An antibody Fv against a DUF4325 domain-containing protein

The binder covers a patch of helix, strand and loop on a DUF4325 domain-containing protein from Actinomycetes. Acidic and polar side chains share this surface with a lysine and several hydrophobic residues. All structures and binding outcomes here are computed, so each is a prediction and none is a measurement.

Target sequence: MTKVKRYAGSFAGDKDAAATLREEVLKPGLAKHRVVLLDFDGVELATQSFMHALLAQAVREDPASLEHIEFKNCNDDIQALIEIVVDYAQEDFAVEED

Starting binder: VH: QVQLVQSGAEVKKPGASVKVSCKAFGYPLKNVYIHWVRQAPGQGLEWVGWISLDDGETNYAQKFQGRVTMTRDTSISTAYMELSRLRSDDTAVYYCARKFRLIREIRIWGQGTMVTVSS VL: DIQMTQSPSSVSASVGDRVTIACRASESIYNDLNWYQQRPGKAPQLLIYAANKLYSGVPSRFSGSGSGTDFTLTINSLQPEDFATYYCQQDYSDPYTFGGGTKLEIK

In silico complex, binder last:
């Protein structure tokens, strides 16, 4: 379990902090087929650019990675933002069977 | 604002089937699970199962295996729960509830649908 | 399946009282424990998630504590609108399971 506040503070808006969290925590955990648990305790707000920098690449590279990502202690605004970002990332990599 | 609105009350005879709907309003429905939970009169809450609105994957409680079928229609943002071979102890309020795939707790519930099974 | 045991099954209390409700899991669920309030004729509503996190809009007189197998919901300074049934529920693993409920009656 990784506390996002340690990387991003109570207002998560820094894309460089998101990239650090992605490269040091998210991607290594996914490569080991572990559930990566991201704890948003103490994070009051986040920007779409932060969340996009954190999540979009991993989801685009392998949509199955969603089976190994979990979030805890998100407020309703953070959850809504995660939902939007993940949904958009999947649209670019949807499997077509035509 | 996300909301779940369920179909109206049903009265059925033993042996019949019932299909309850749950329409979701609000945010995109990809990565959403609809859980179904029932509550018999005067009793506690009992989990029936869930359906993924993304791909239609289901997971049913063992007690309902073989009698419950959950489906969805993404074009109208609606999940369904069908329970067959009804018996009197299936009389309950059936709730749908919305879970985001990546967050454990359920935050949004439908208003419930009363299903009465009587001779 | 993880069994959730709730006690007491009912309690009568006066406005202003402190009420404590216990919930025990049959195995460790860490902090994956939620509390729901259900008013008569209404759907359950989330009060507490992750054992001790207050859901948006829930009054601060509600609090949760515990981890592992033993959990507590506390209502400080009970109000008339707190008349309801309270359920604990684990979301650690499928199937999600609920405690038997605690009915709170206000005198």
């Amino acid at each position: 379990m990784t506390k996002v506040k340690r990387y991003a503070g109570s207002f998560a808006g820094d894309k460089d902090a998101a990239a650090t969290l992605r490269e040091e925590v998210l991607k290594p955990g996914l490569a080991k087929h572990r559930v990566v648990l991201l704890d948003f305790d103490g994070v009051e707000l986040a920007t779409q650019s932060f969340m996009h920098a954190l999540l979009a690449q991993a989801v685009r590279e392998d949509p199955a990675s969603l089976e190994h990502i979990e979030f805890k202690n998100c407020n309703d605004d953070i959850q809504a933002l995660i939902e939007i970002v993940v949904d958009y990332a999947q649209e670019d990599f949807a499997v077509e069977e035509d | 604002q996300v909301q779940l609105v369920q179909s109206g009350a049903e009265v059925k005879k033993p042996g019949a089937s019932v299909k309850v709907s749950c329409k979701a309003f609000g945010y995109p429905l990809k990565n959403v699970y609809i859980h179904w939970v029932r509550q018999a009169p005067g009793q506690g809450l009992e989990w029936v199962g869930w359906i993924s609105l993304d791909d239609g994957e289901t997971n049913y409680a063992q007690k309902f295996q073989g009698r419950v079928t959950m489906t969805r229609d993404t074009s109208i943002s609606t999940a369904y729960m069908e329970l067959s071979r009804l018996r009197s102890d299936d009389t309950a309020v059936y709730y749908c509830a919305r879970k985001f795939r990546l967050i454990r707790e359920i935050r949004i519930w439908g208003q419930g649908t009363m299903v009465t099974v009587s001779s | 399946d993880i069994q959730m045991t709730q006690s007491p099954s009912s309690v009568s209390a006066s406005v202003g009282d402190r009420v404590t409700i216990a919930c025990r899991a049959s195995e460790s669920i860490y902090n994956d424990l939620n509390w729901y309030q259900q008013r008569p004729g209404k759907a359950p509503q989330l009060l507490i998630y992750a054992a001790n996190k207050l859901y948006s809009g829930v009054p601060s007189r509600f609090s949760g504590s515990g981890s592992g197998t033993d959990f507590t919901l506390t209502i400080n300074s009970l109000q008339p609108e707190d008349f309801a049934t309270y359920y604990c529920q684990q979301d650690y693993s499928d199937p999600y399971t609920f405690g038997g409920g605690t009915k709170l009656e206000i005198k």

The prefixes H: and L: mark the binder's heavy and light chains, each numbered sequentially, and unprefixed residues belong to the target. Each variant is made from and compared with the reference, the best design so far, which is initially the starting binder.

The first variant changes L:serine 56 to phenylalanine, which I'd call a heavy loser for predicted binding. This CDR-L2 serine only grazes Asp76, yet with phenylalanine the binder has no reliable modelled placement. A large hydrophobic ring may be unwelcome beside an acid, but so slight a contact does not explain the size of the loss.

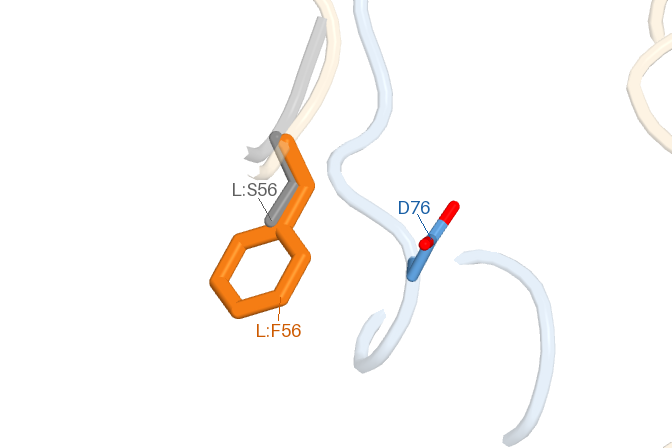
L:serine 56 to phenylalanine, with the old side chain in gray, the new one in orange and the target's Asp76 in blue. Dashes in these pictures mark polar contacts in a single prediction; the discussion ignores those that don't recur across predictions.

Changing H:leucine 102 to isoleucine is predicted to lower binding sharply. This CDR-H3 leucine rests against Leu66 and Phe71, and its backbone hydrogen-bonds to that of Phe71. The variant yields no dependable complex. Isoleucine is similarly hydrophobic but branches closer to the main chain, which may disturb both the packing and the backbone pairing.

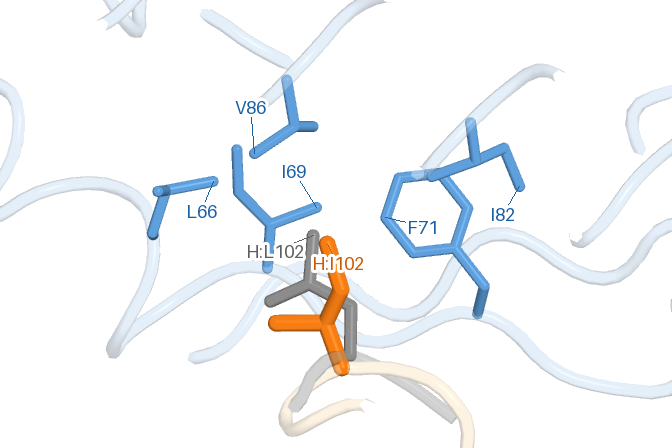
H:leucine 102 to isoleucine, with target residues Leu66, Ile69, Phe71, Ile82 and Val86.

With L:lysine 53 changed to glutamate, the modelled binder appears to bind far less tightly. The CDR-L2 lysine forms a salt bridge with Asp41 and lies against Asn73, whereas the variant's position is uncertain. Reversing the charge probably turns attraction to Asp41 into repulsion.

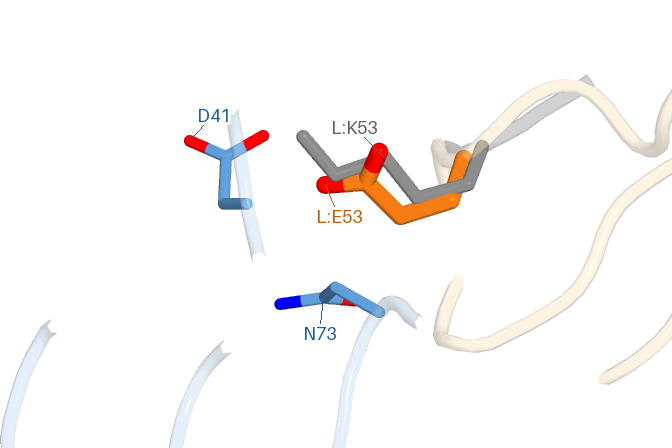
L:lysine 53 to glutamate, beside the target's Asp41 and Asn73.

The takeaway for H:phenylalanine 100 to proline is that predicted binding deteriorates severely. The CDR-H3 ring lies on a target helix, across Gln79, Ile82 and Glu83, and no convincing bound arrangement emerges with proline. Both the lost surface and proline's restriction of the loop backbone could contribute.

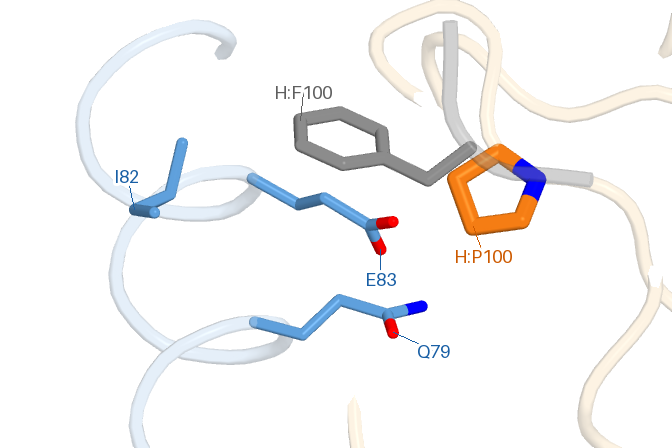
H:phenylalanine 100 to proline, with target residues Gln79, Ile82 and Glu83.

Under the substitution of L:asparagine 31 to aspartate, computed affinity moves strongly upward. In CDR-L1, a hydrogen bond to Lys72 becomes a salt bridge. Aspartate keeps nearly the same shape while adding negative charge, which likely complements a lysine already paired with L:Asp32. This variant becomes the reference.

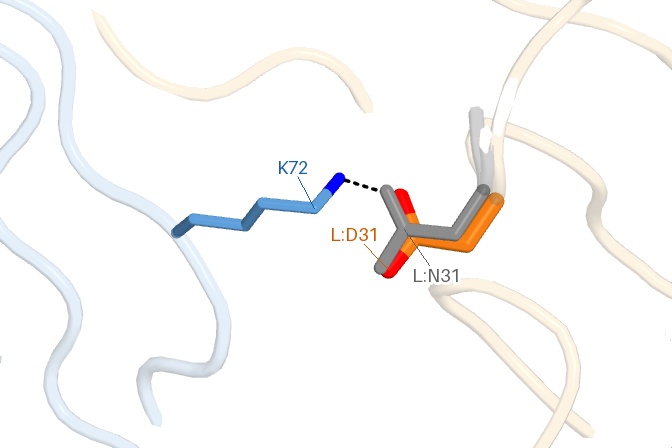
L:asparagine 31 to aspartate, beside the target's Lys72.

Changing H:lysine 30 to arginine seems to enhance predicted affinity. The CDR-H1 lysine touches Gln90. Arginine keeps that contact and also meets Asp87, forming a salt bridge, while H:Pro28 lies against the same aspartate. Since the charge is unchanged, the benefit plausibly comes from arginine's longer reach and broader charged tip. The new reference carries both H:Arg30 and L:Asp31.

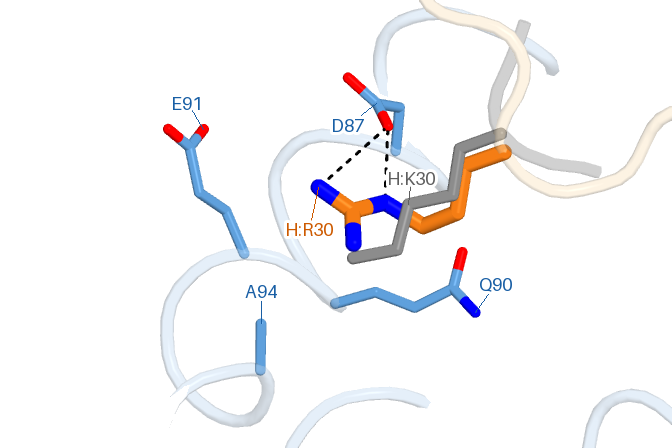
H:lysine 30 to arginine, with target residues Asp87, Gln90, Glu91 and Ala94.

I'd call H:arginine 104 to tyrosine a loser by a wide margin for predicted binding. This CDR-H3 arginine lies along Glu70 and forms a salt bridge with it. With tyrosine, the binder cannot be placed with confidence, suggesting that a neutral ring cannot stand in for the charge pair.

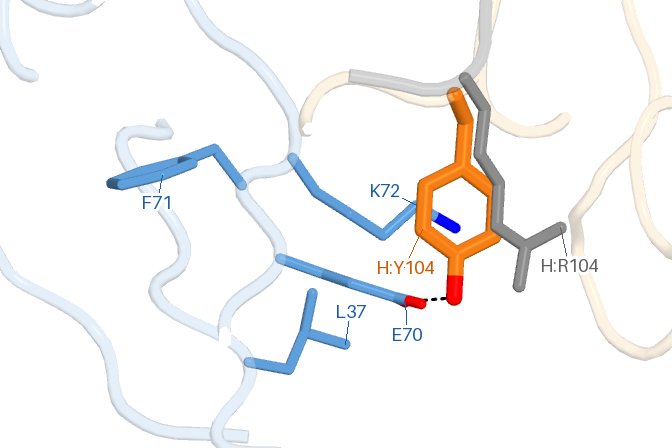
H:arginine 104 to tyrosine, with target residues Leu37, Glu70, Phe71 and Lys72.

Changing H:isoleucine 103 to histidine is expected to lower binding greatly. The isoleucine, also in CDR-H3, nestles against Phe71, Cys74 and Gln79, while the variant has no trustworthy bound structure. A flat, polar imidazole probably fits poorly in a place that suits a branched hydrocarbon.

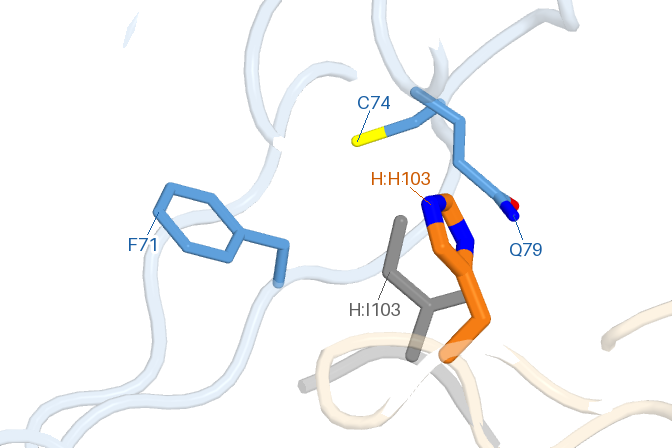
H:isoleucine 103 to histidine, overlaid on the reference's pose, with target residues Phe71, Cys74 and Gln79.

With H:phenylalanine 100 changed to tyrosine, the modelled binder appears to bind less tightly. The ring still touches Glu83 but loses Gln79 and Ile82, perhaps shifting to accommodate its hydroxyl. Elsewhere, H:Arg30 gains a hydrogen bond to the Asp87 backbone and a contact with Glu91, which do not make up the difference.

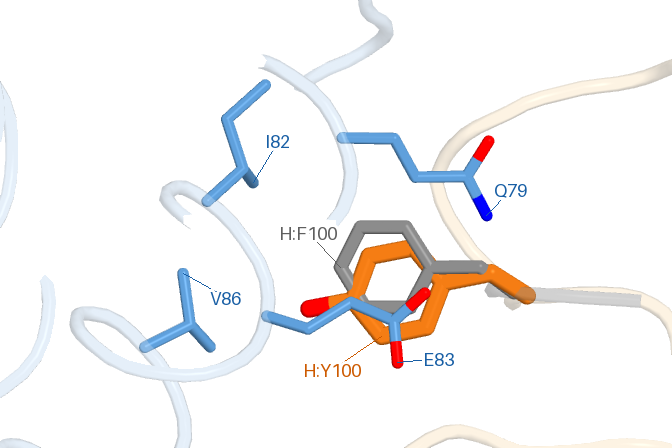
H:phenylalanine 100 to tyrosine, with target residues Gln79, Ile82, Glu83 and Val86.

For H:phenylalanine 100 to leucine, the takeaway is that predicted binding deteriorates sharply. The ring's fit against Gln79, Ile82 and Glu83 gives way to a poorly defined complex. Together with proline and tyrosine, this suggests that the site prefers a broad, flat, nonpolar side chain, and that hydrophobicity alone is insufficient.

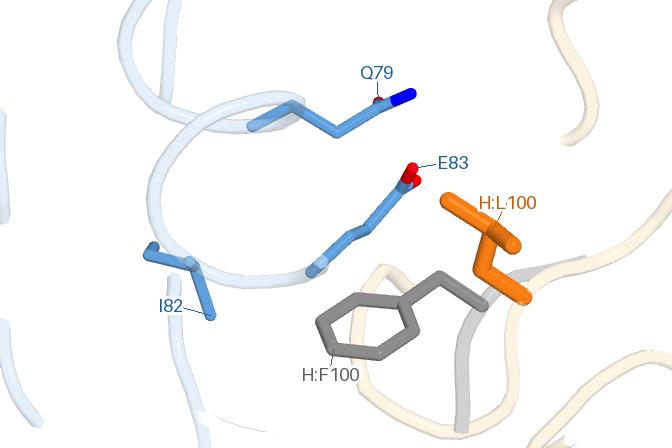
H:phenylalanine 100 to leucine, beside the target's Gln79, Ile82 and Glu83.

Under the substitution of H:arginine 107 to tyrosine, computed affinity moves steeply downward. This CDR-H3 arginine forms a salt bridge with Asp76, hydrogen-bonds to the Cys74 backbone, and both touches and hydrogen-bonds to Gln79. The variant finds no clear binding position, presumably because tyrosine lacks the charge and multiple donors that sustain this network.

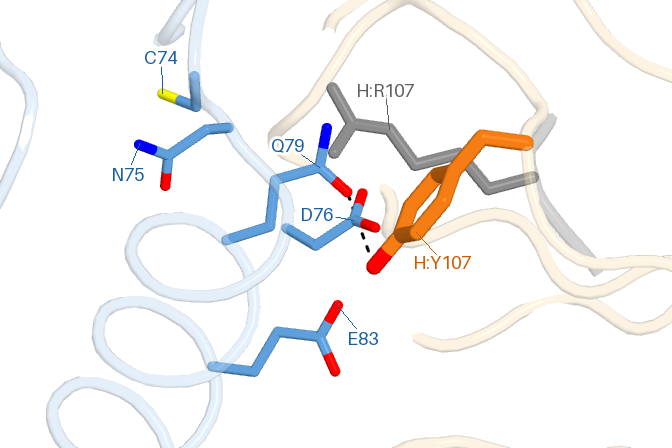
H:arginine 107 to tyrosine, with target residues Cys74, Asn75, Asp76, Gln79 and Glu83.

Changing L:lysine 53 to tyrosine seems to diminish predicted affinity greatly. Tyrosine sits against Asp41 and Asn73, as the reference's lysine does, but a hydrogen bond replaces the salt bridge to Asp41. Alongside the glutamate result, this points to positive charge as the valuable feature here.

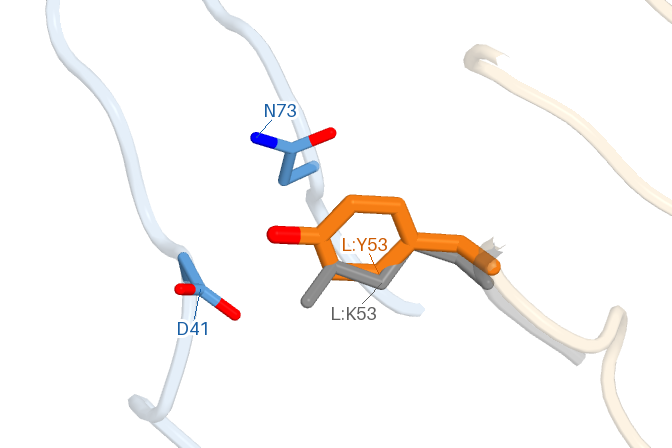
L:lysine 53 to tyrosine, beside the target's Asp41 and Asn73.

I'd call L:aspartate 32 to glutamine a loser for predicted binding. The CDR-L1 aspartate forms a salt bridge with Lys72, whereas the longer, neutral glutamine makes no persistent target contact. Lys72 apparently benefits from this acid even with L:Asp31 next door.

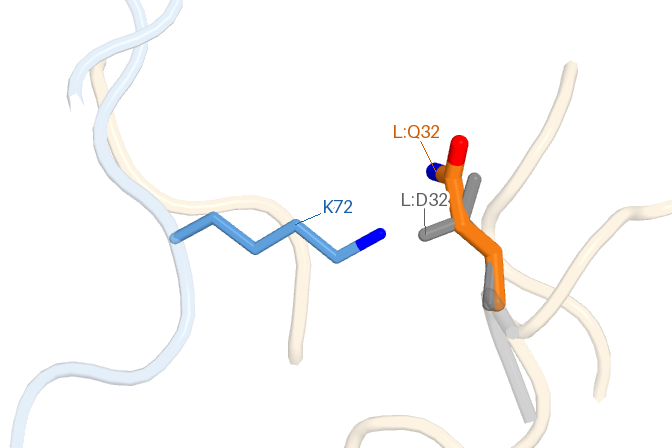
L:aspartate 32 to glutamine, beside the target's Lys72.

Changing L:tyrosine 55 to arginine is predicted to raise binding. The CDR-L2 tyrosine leans on Asp76 and hydrogen-bonds to it. Arginine preserves the packing and forms a salt bridge instead, likely a better match for this acid, which also pairs with H:Arg107. The substitution joins H:Arg30 and L:Asp31 in the reference.

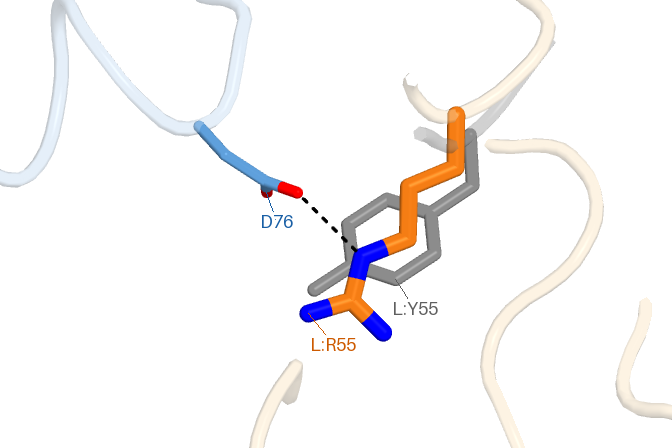
L:tyrosine 55 to arginine, beside the target's Asp76.

With H:asparagine 31 changed to tryptophan, the modelled binder appears to bind less tightly. This CDR-H1 position trades a hydrogen bond to Gln90 for packing against Leu66, Val86 and Gln90. H:Arg101 gains a salt bridge with Glu67 but leaves Leu66, and H:Arg30 loses its salt bridge with Asp87. The bulky ring may cost more in disrupted interactions than it earns in new surface.

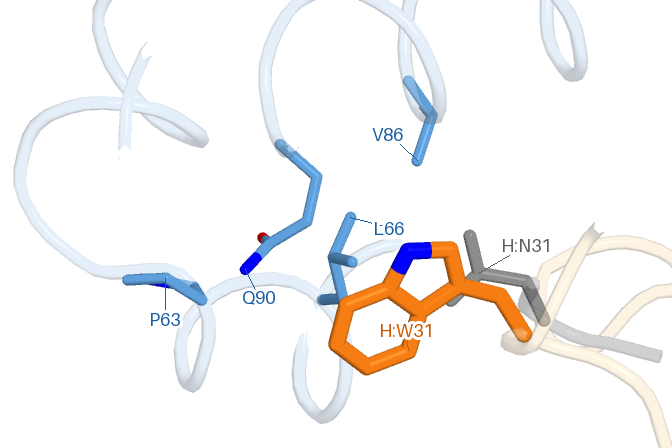
H:asparagine 31 to tryptophan, with target residues Pro63, Leu66, Val86 and Gln90.

The takeaway for H:phenylalanine 100 to leucine, now made in the reference containing L:Arg55, is that predicted binding again deteriorates severely. Without the ring against Gln79, Ile82 and Glu83, the binder's placement is once more unreliable. The added light-chain salt bridge evidently does not compensate.

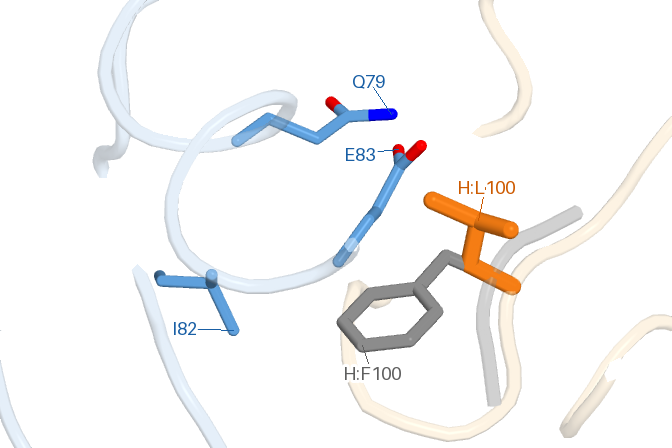
H:phenylalanine 100 to leucine, with target residues Gln79, Ile82 and Glu83.

When L:lysine 53 to tyrosine is repeated on this reference, computed affinity moves downward. Tyrosine again touches Asp41 and Asn73 and offers a hydrogen bond in place of the Asp41 salt bridge. The penalty is smaller than before, a difference these contacts do not explain.

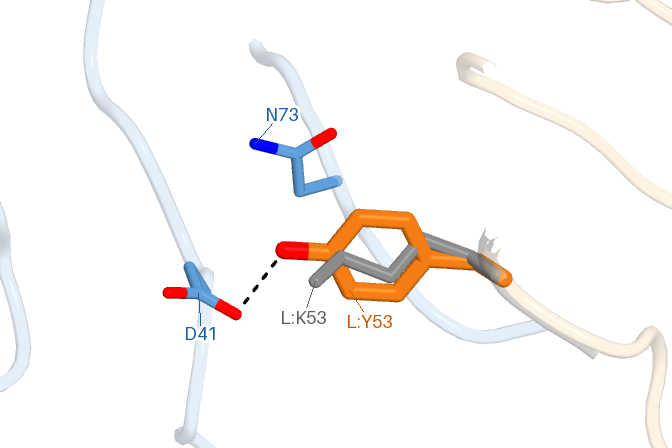
L:lysine 53 to tyrosine, with target residues Asp41 and Asn73.

Changing H:arginine 98 to alanine seems to diminish predicted affinity sharply. At the base of CDR-H3, the arginine forms a salt bridge with Glu83, while alanine has no lasting contact with the target. Losing that charge pair is the simplest explanation.

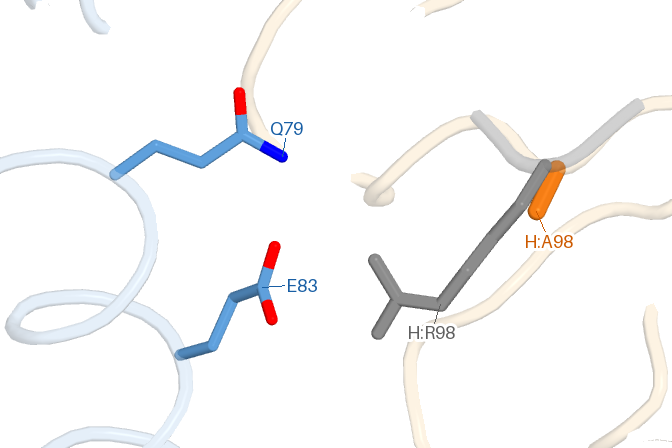
H:arginine 98 to alanine, beside the target's Gln79 and Glu83.

The best design overall combines L:asparagine 31 to aspartate, H:lysine 30 to arginine and L:tyrosine 55 to arginine. It is predicted to bind far better than the starting binder, and its interface is modelled with confidence.

Final binder: VH: QVQLVQSGAEVKKPGASVKVSCKAFGYPLRNVYIHWVRQAPGQGLEWVGWISLDDGETNYAQKFQGRVTMTRDTSISTAYMELSRLRSDDTAVYYCARKFRLIREIRIWGQGTMVTVSS VL: DIQMTQSPSSVSASVGDRVTIACRASESIYDDLNWYQQRPGKAPQLLIYAANKLRSGVPSRFSGSGSGTDFTLTINSLQPEDFATYYCQQDYSDPYTFGGGTKLEIK

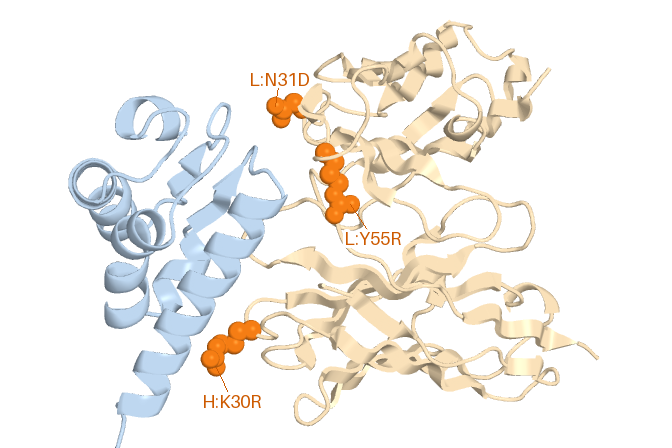
The whole final complex, with the target in pale blue, the binder in pale orange and the side chains that differ from the start as orange spheres.

Against this target, the predictions favor a closely fitted hydrophobic core in CDR-H3: the unmodified ring of H:Phe100 on the helix at Ile82, with H:Leu102 and H:Ile103 against Phe71. Around it they favor matched charges. Positive side chains pair H:Arg30 with Asp87, H:Arg98 with Glu83, H:Arg104 with Glu70, L:Lys53 with Asp41, and both H:Arg107 and L:Arg55 with Asp76, while the acids L:Asp31 and L:Asp32 meet Lys72. They argue against neutralizing or reversing these charges, altering the shape or polarity of the core, and placing bulky aromatic rings at H:Asn31 or L:Ser56.